Student: Which surface of the target does the binder cover?

Tutor: The target is a co-chaperone DjlA N-terminal domain-containing protein from Mesorhizobium. The first helix of a 78-residue minibinder lies across a largely helical patch and its neighbouring loops. All structures and binding outcomes here are computed, not measured.

Student: The target sequence is: MLGRLFGGKAKEAINQFSGNKDFLEGMCAVCALTAAADGSIDDAEIDQAITSIKANSAIAAGFGAAEIESVFGKMASKVNNRVGRMELKNEIRQVIDRDKTGQMGQALILAGLDVADQGGIDDKEETVLKELAGICNVDYNRLKNG

The starting binder is: MSRLARALVNFAKRQLQLYRLIVEAARRSGEPVSRADRESFEVVAPVATARAGAFAPPRSRRRIRRGYRELGREIKRN

This is the structural model for those sequences.
Amino acid sequence: MLGRLFGGKAKEAINQFSGNKDFLEGMCAVCALTAAADGSIDDAEIDQAITSIKANSAIAAGFGAAEIESVFGKMASKVNNRVGRMELKNEIRQVIDRDKTGQMGQALILAGLDVADQGGIDDKEETVLKELAGICNVDYNRLKNG
Amino acid sequence: MSRLARALVNFAKRQLQLYRLIVEAARRSGEPVSRADRESFEVVAPVATARAGAFAPPRSRRRIRRGYRELGREIKRN
Repeated sequence: MLGRLFGGKAKEAINQFSGNKDFLEGMCAVCALTAAADGSIDDAEIDQAITSIKANSAIAAGFGAAEIESVFGKMASKVNNRVGRMELKNEIRQVIDRDKTGQMGQALILAGLDVADQGGIDDKEETVLKELAGICNVDYNRLKNG
Repeated sequence: MSRLARALVNFAKRQLQLYRLIVEAARRSGEPVSRADRESFEVVAPVATARAGAFAPPRSRRRIRRGYRELGREIKRN
């Protein structure tokens, strides 16, 4: 029958971040765009980004490694051209539009900062993150410094 | 190794920010912080405060330690 009667409500009832598919998808899109700030993403950058996403406590609590890798791989396949990058930015906007907590944007940009910050943030990655912060309705400097 | 130390301290600060968002989201929804997130916090907080103790300047390490302690009390109340 409809084994999907509880899908949407079950997601909202569980948690705003842990197990929230919008959070996983938004995070993967933000992280892929950030890692590809110079125009492309290679295997080492993919591996590093996945490691950073798995280190996010809310993601780790709600999703298995295989699902994280699958979602990120989908996003990473889109970042090597302008149309794909525009699609990911639109997806992030849709995640923010659906977010009822008002906290999703901050959580997404924190994840992007984790990908970029290796003891300092590259200028190209910071430019991408500032643009994404605008999409997420986040004060970038306050969040980076706060 | 200064870059690595800086990265670990910055990660600890951002984890604190993330847990603050988790607590606020739970409060807005009228739900307690999930068991998974509470258990995760109990693992992360000691590691993050130890890293701050080892690598952060005195003011920063005190602020990080205080933040995790205060949040831990708030999570337990929920």

Each trial is compared with the parent sequence, the best design so far. Binder Ser29, in the first helix, only grazes target Gln16. Is binding predicted to be weaker or stronger with S29M?

Tutor: Much stronger, so this becomes the parent sequence. Met29 rests against target Lys100 and Thr101. Its long, nonpolar side chain probably reaches a loop that serine cannot.

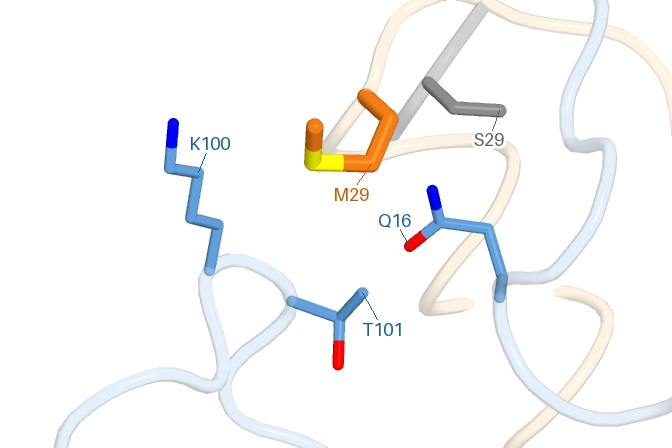
S29M near target Gln16, Lys100 and Thr101, with the old side chain gray, the new one orange and target residues blue. The close-ups each come from a single predicted structure, whose polar contacts are dashed; the text follows the consensus of the predictions, so the two can differ.

Student: Binder Gln17 touches target Leu110 and hydrogen-bonds to the Leu143 backbone, while binder Thr49 and Arg62 make no lasting contact. Is Q17M+T49I+R62E good or bad for predicted binding?

Tutor: Good, and all three carry forward. Met17 lies against target Leu110, Leu143 and Gly146; the other two stay off the interface. Nonpolar packing may help, but no swap is tested alone.

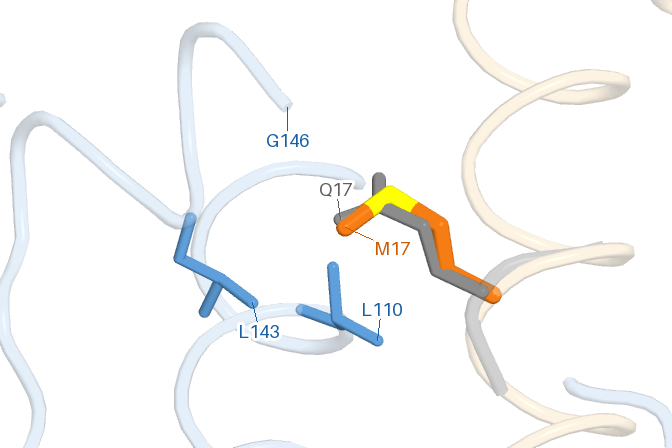
Q17M beside target Leu110, Leu143 and Gly146.

Student: Binder Val23 has no steady partner, and Met29 touches target Thr101. Say whether V23Y+M29R hurts or helps in the prediction.

Tutor: It hurts greatly. Tyr23 finds no partner either, and Arg29 only skims target Ile14 and Gln16. Losing the Thr101 contact is a plausible cause.

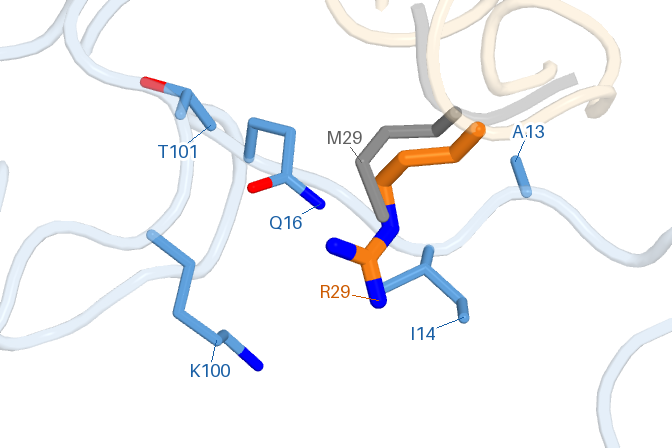
M29R with target Ile14, Gln16, Lys100 and Thr101.

Student: Would M29R alone, replacing that methionine beside target Thr101, tighten or loosen the modelled grip?

Tutor: Loosen it greatly, so this swap suffices. Arg29 hardly reaches target Gln16, and binder Ala25 loses target Thr101 and Gln103. A positive charge may sit poorly near target Lys100.

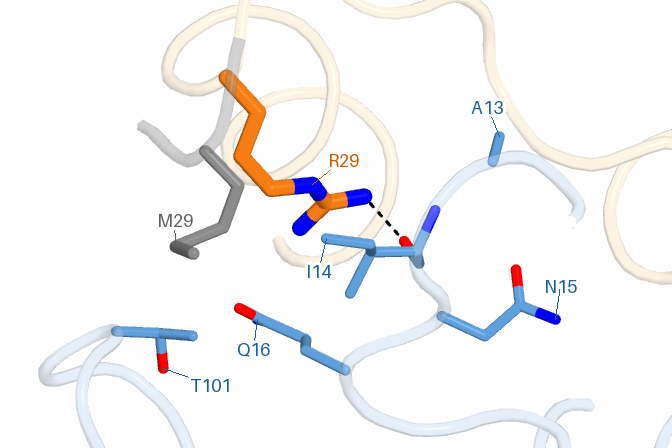
M29R among target Ile14, Asn15, Gln16 and Thr101.

Student: M29R+A36E changes the same methionine and binder Ala36, which brushes target Ser18 and Ala61 from the second helix. Weaker or stronger, by prediction?

Tutor: Far weaker. Glu36 remains as peripheral as alanine. Arg29 hydrogen-bonds to the target's Ile14 backbone, apparently a poor exchange for packing against Thr101.

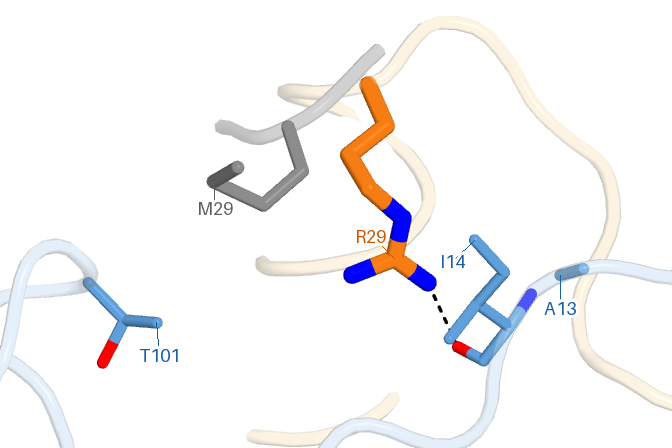
M29R near target Ala13, Ile14 and Thr101.

Student: Binder Ala25 nestles among target Gln16, Phe17, Thr101 and Gln103. Is A25E expected to be good or bad for binding?

Tutor: Very bad. Glu25 hydrogen-bonds to target Gln16 and still touches Phe17, but binder Arg28 and Met29 both lose target Thr101. The space seems too tight for a larger, charged side chain.

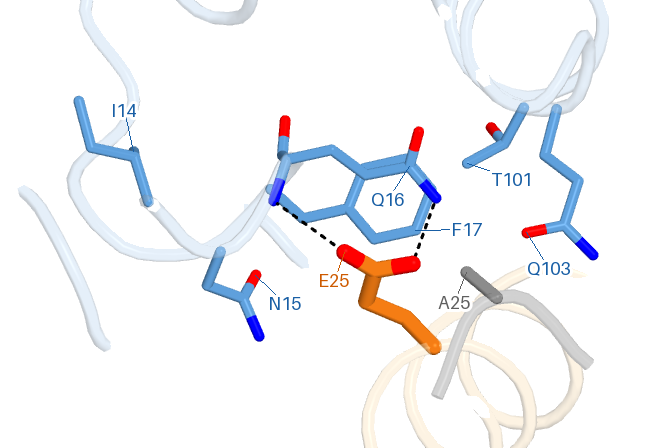
A25E amid target Gln16, Phe17, Thr101 and Gln103.

Student: Binder Arg69, in the third helix, has no steady target contact. Does R69E hurt or help computed binding?

Tutor: Neither, and the parent sequence stays. Glu69 is also clear of the target, which probably explains why reversing the charge matters so little.

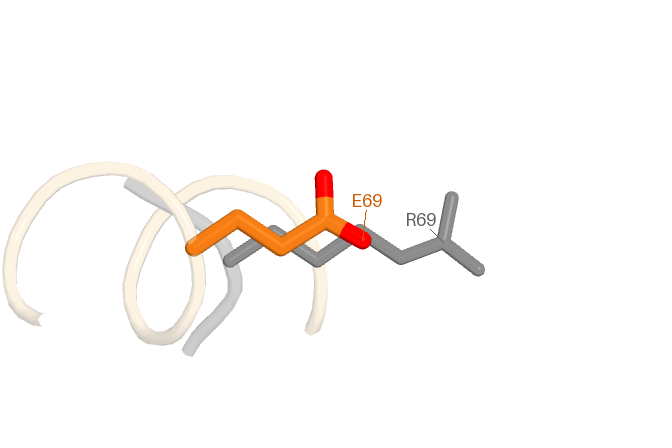
R69E, with no target residue close enough to draw.

Student: Binder Met17 touches target Leu110, Leu143 and Gly146. Binder Arg28 hydrogen-bonds to target Thr101 and Gln103, and binder Glu31, in a loop, touches target Ile14. Would M17Q+R28E+E31R tighten or loosen the predicted grip?

Tutor: Loosen it greatly. Gln17 regains the backbone bond to target Leu143, but Glu28 loses both hydrogen bonds, and Arg31 only grazes target Lys11, Glu12 and Ile14. Either charge reversal could be responsible; the trial cannot separate the swaps.

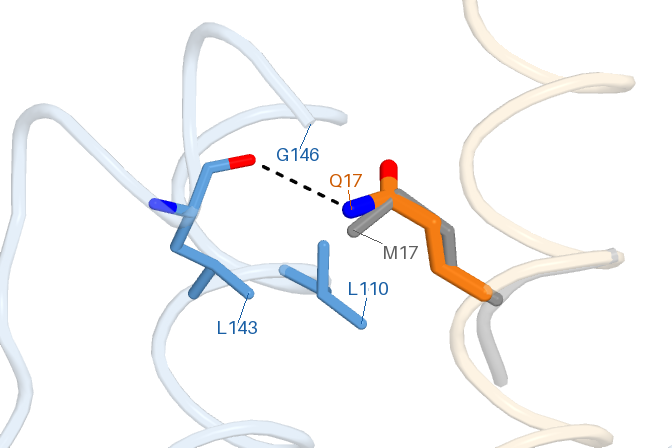
M17Q beside target Leu110, Leu143 and Gly146.

Student: Binder Phe11 rests on target Ala55 and Asp114, and binder Ile22 on target Phe17. Binder Arg14 lies along target Leu110 and Leu113, forming salt bridges with Asp114 and Asp117. Is modelled binding weaker or stronger with F11P+R14V+I22W?

Tutor: Far weaker, with no reliable placement of the binder, so new contacts are unknown. Proline may disrupt the helix, valine cannot form salt bridges, and tryptophan may crowd its site.

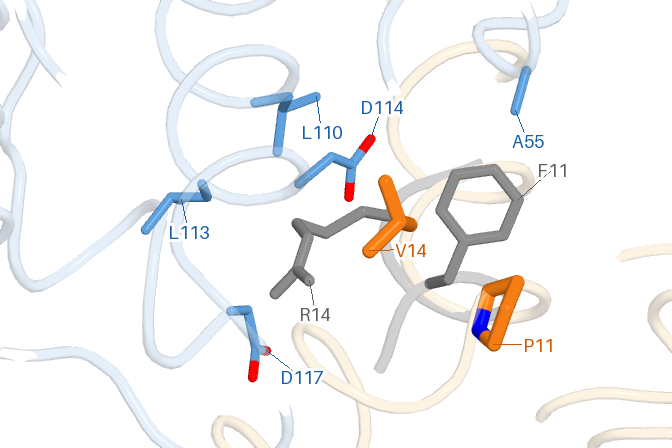
R14V and F11P overlaid on the parent sequence's pose, near target Ala55, Leu110, Asp114 and Asp117.

Student: Binder Tyr19 and Ser40 hydrogen-bond to target Ser57, and binder Leu21 sits against target Gln103, Gln106 and Ala107. Good or bad for predicted binding: Y19E+L21V+S40N?

Tutor: Very bad, and the binder's position is again uncertain. Valine may underfill leucine's place, while the other swaps may disturb the bonds to target Ser57. Their shares are unknown.

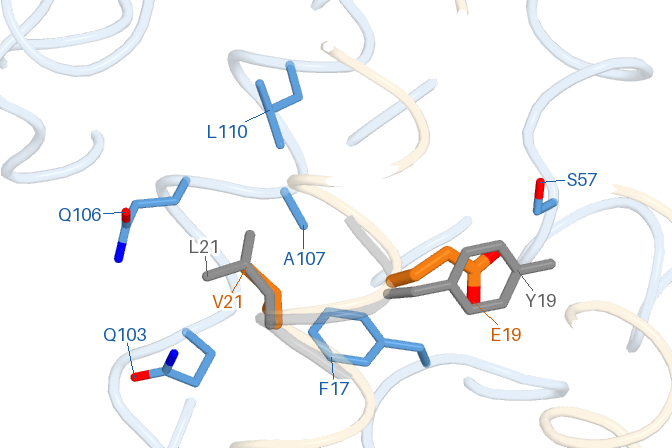
L21V and Y19E overlaid on the parent sequence's pose, near target Ser57, Gln103, Gln106 and Ala107.

Student: Binder Asp37, in the second helix, lightly touches target Ser18, Ala58 and Ala61. Say whether D37V is expected to hurt or help.

Tutor: It hurts. Val37 still brushes target Ser18 and Ala61, while binder Phe11 loses target Ala55 and binder Tyr19 its packing against target Ser57. This edge may prefer a polar group, though such faint contacts explain little.

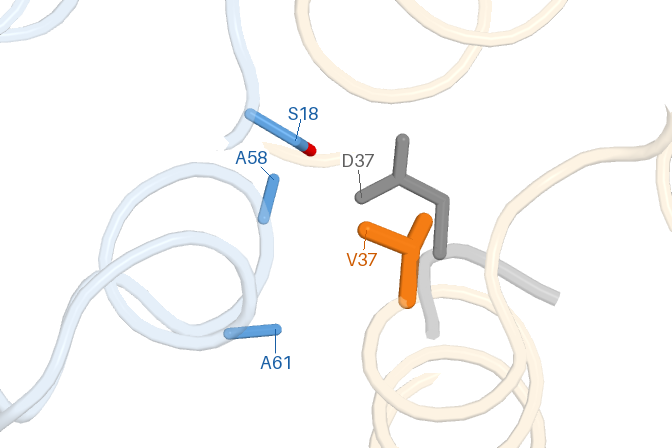
D37V near target Ser18, Ala58 and Ala61.

Student: Binder Arg6 hydrogen-bonds to the target's Gly119 backbone, binder Arg14 pairs with target Asp114 and Asp117, and binder Ala25 sits by target Phe17 and Thr101. Would R6E+R14F+A25S tighten or loosen the computed grip?

Tutor: Loosen it greatly, leaving no trustworthy arrangement. Phenylalanine cannot pair with the aspartates, and Glu6 adds negative charge near that acidic stretch. Both failures to dock that involve Arg14 make it a suspect, but neither isolates it.

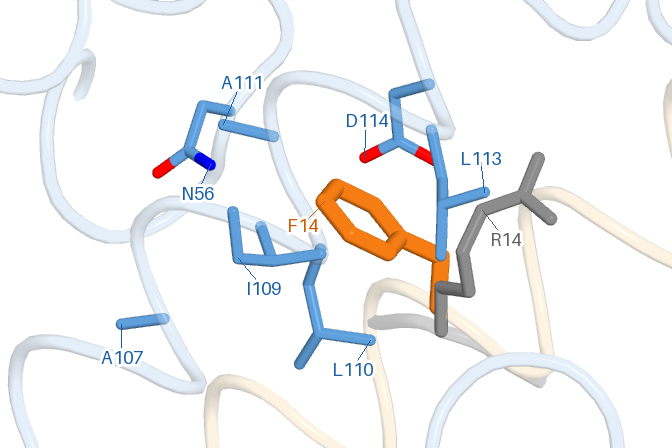
R14F overlaid on the parent sequence's pose, near target Leu110, Leu113 and Asp114.

Student: Binder Val23 has no steady contact, Arg28 bonds to target Thr101 and Gln103, and Met29 touches target Thr101. Is V23Y+R28A+M29S predicted to bind more weakly or more strongly?

Tutor: Much more weakly. Tyr23 and Ala28 hold nothing, and Ser29 just skims target Gln16. Both short replacements give up target Thr101, probably undoing what methionine gained.

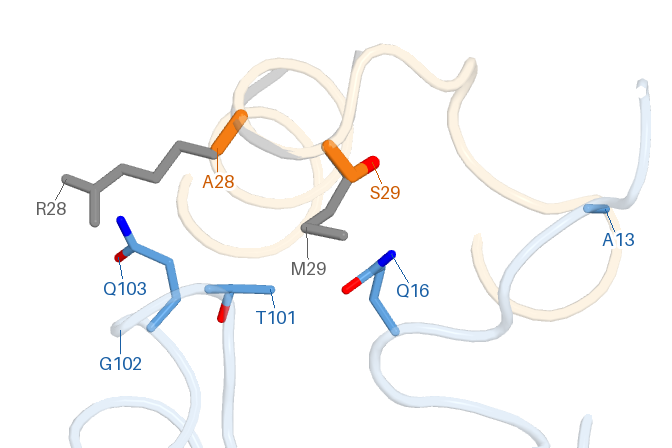
M29S and R28A near target Gln16, Thr101 and Gln103.

Student: Binder Met17 lies against target Leu110, Leu143 and Gly146, and binder Val44, in the second helix, grazes target Ser57. Is M17Q+V44I good or bad for modelled binding?

Tutor: Good, and this becomes the parent sequence. Gln17 touches target Leu110 and bonds to the Leu143 backbone, while the larger Ile44 settles against target Ser57. Binder Glu31 also gains a salt bridge with target Lys11. Isoleucine's reach may help, but the credit cannot be divided. Methionine is evidently not essential at binder position 17.

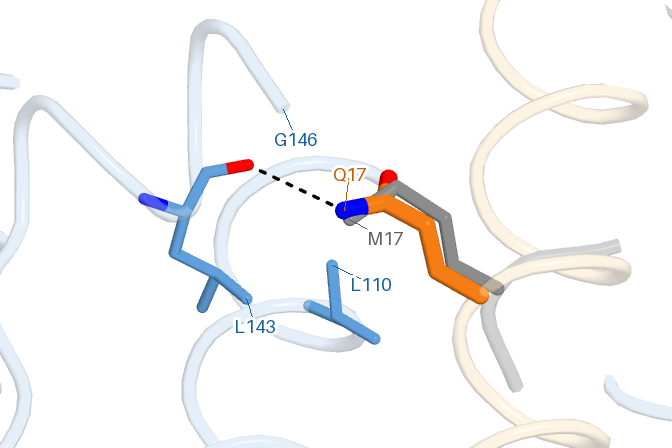
M17Q with target Leu110, Leu143 and Gly146.

Student: Binder Gln17 has those contacts, Arg28 now only brushes target Thr101, Gly102 and Gln103, and Met29 rests on target Asn15, Lys100 and Thr101. Does Q17M+R28E+M29R hurt or help predicted binding?

Tutor: It hurts greatly. Met17 touches target Leu110 and Leu143, Glu28 makes only faint contact, and Arg29 shifts to target Gln16. Given the earlier trials, M29R is the likeliest cause.

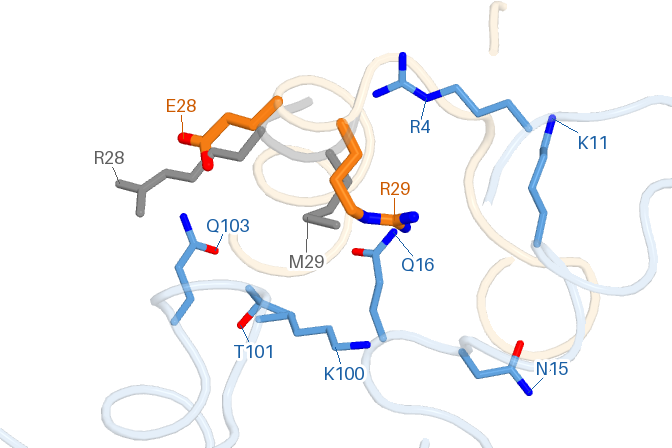
M29R and R28E near target Gln16, Lys100, Thr101 and Gln103.

Student: Would Q17M+M29R, replacing the glutamine by target Leu110 and Leu143 and the methionine by target Asn15, Lys100 and Thr101, tighten or loosen the expected grip?

Tutor: Loosen it greatly. Met17 meets target Leu110 and Gly146, and Arg29 hydrogen-bonds to target Ile14 and Gln16. Binder Ala25 loses target Thr101 and Gln103, so the new bonds seemingly cannot replace the lost packing.

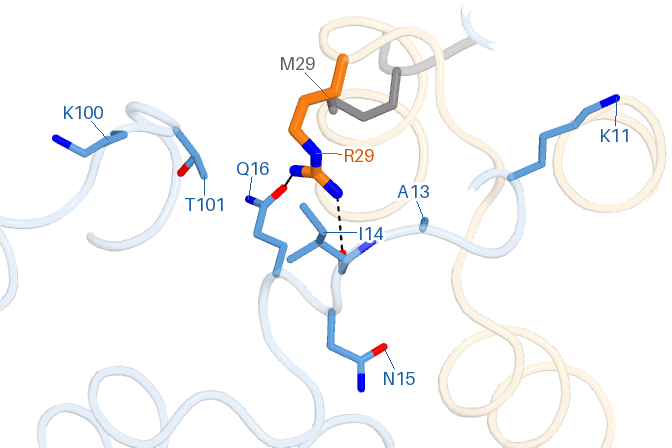
M29R among target Ile14, Gln16, Lys100 and Thr101.

Student: And M29R alone in this parent sequence, where the methionine touches target Asn15, Lys100 and Thr101: weaker or stronger in the prediction?

Tutor: Far weaker. Arg29 merely grazes target Gln16 and Lys100, and binder Glu31 loses its salt bridge with target Lys11. The site again appears to prefer an uncharged side chain that packs.

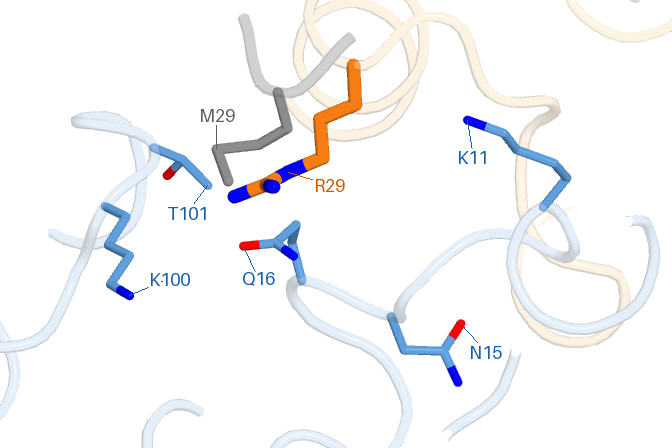
M29R near target Lys11, Gln16, Lys100 and Thr101.

Student: Which design comes out best overall?

Tutor: The one carrying S29M+V44I+T49I+R62E, with Gln17 restored. It is predicted to bind far better than the start, with a confidently modelled interface. Its sequence is: MSRLARALVNFAKRQLQLYRLIVEAARRMGEPVSRADRESFEVIAPVAIARAGAFAPPRSRERIRRGYRELGREIKRN

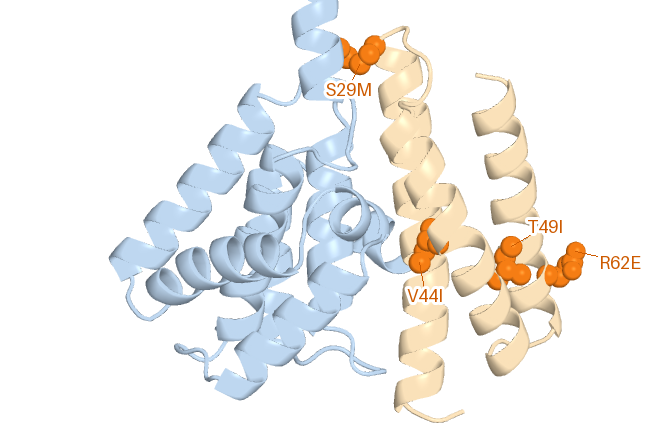
The final complex, with the target pale blue, the binder pale orange and side chains that differ from the start as orange spheres.

Student: What does this target want from a binder?

Tutor: Most clearly, the predictions favor methionine at binder position 29, against target Lys100 and Thr101, and a small alanine at 25. They also favor keeping Asp37, which finally hydrogen-bonds to target Phe17 and Ser18.

Evidence from combined swaps is less direct. It supports binder Arg14 against target Asp114 and Asp117, nonpolar Phe11, Leu21 and Ile22 along the first helix, and Ile44 against target Ser57. Binder position 17 accommodates glutamine or methionine beside target Leu110.

The predictions disfavor arginine or serine at binder position 29, glutamate at 25 and valine at 37. Above all, they warn against giving up the packing around target Thr101, even for new hydrogen bonds.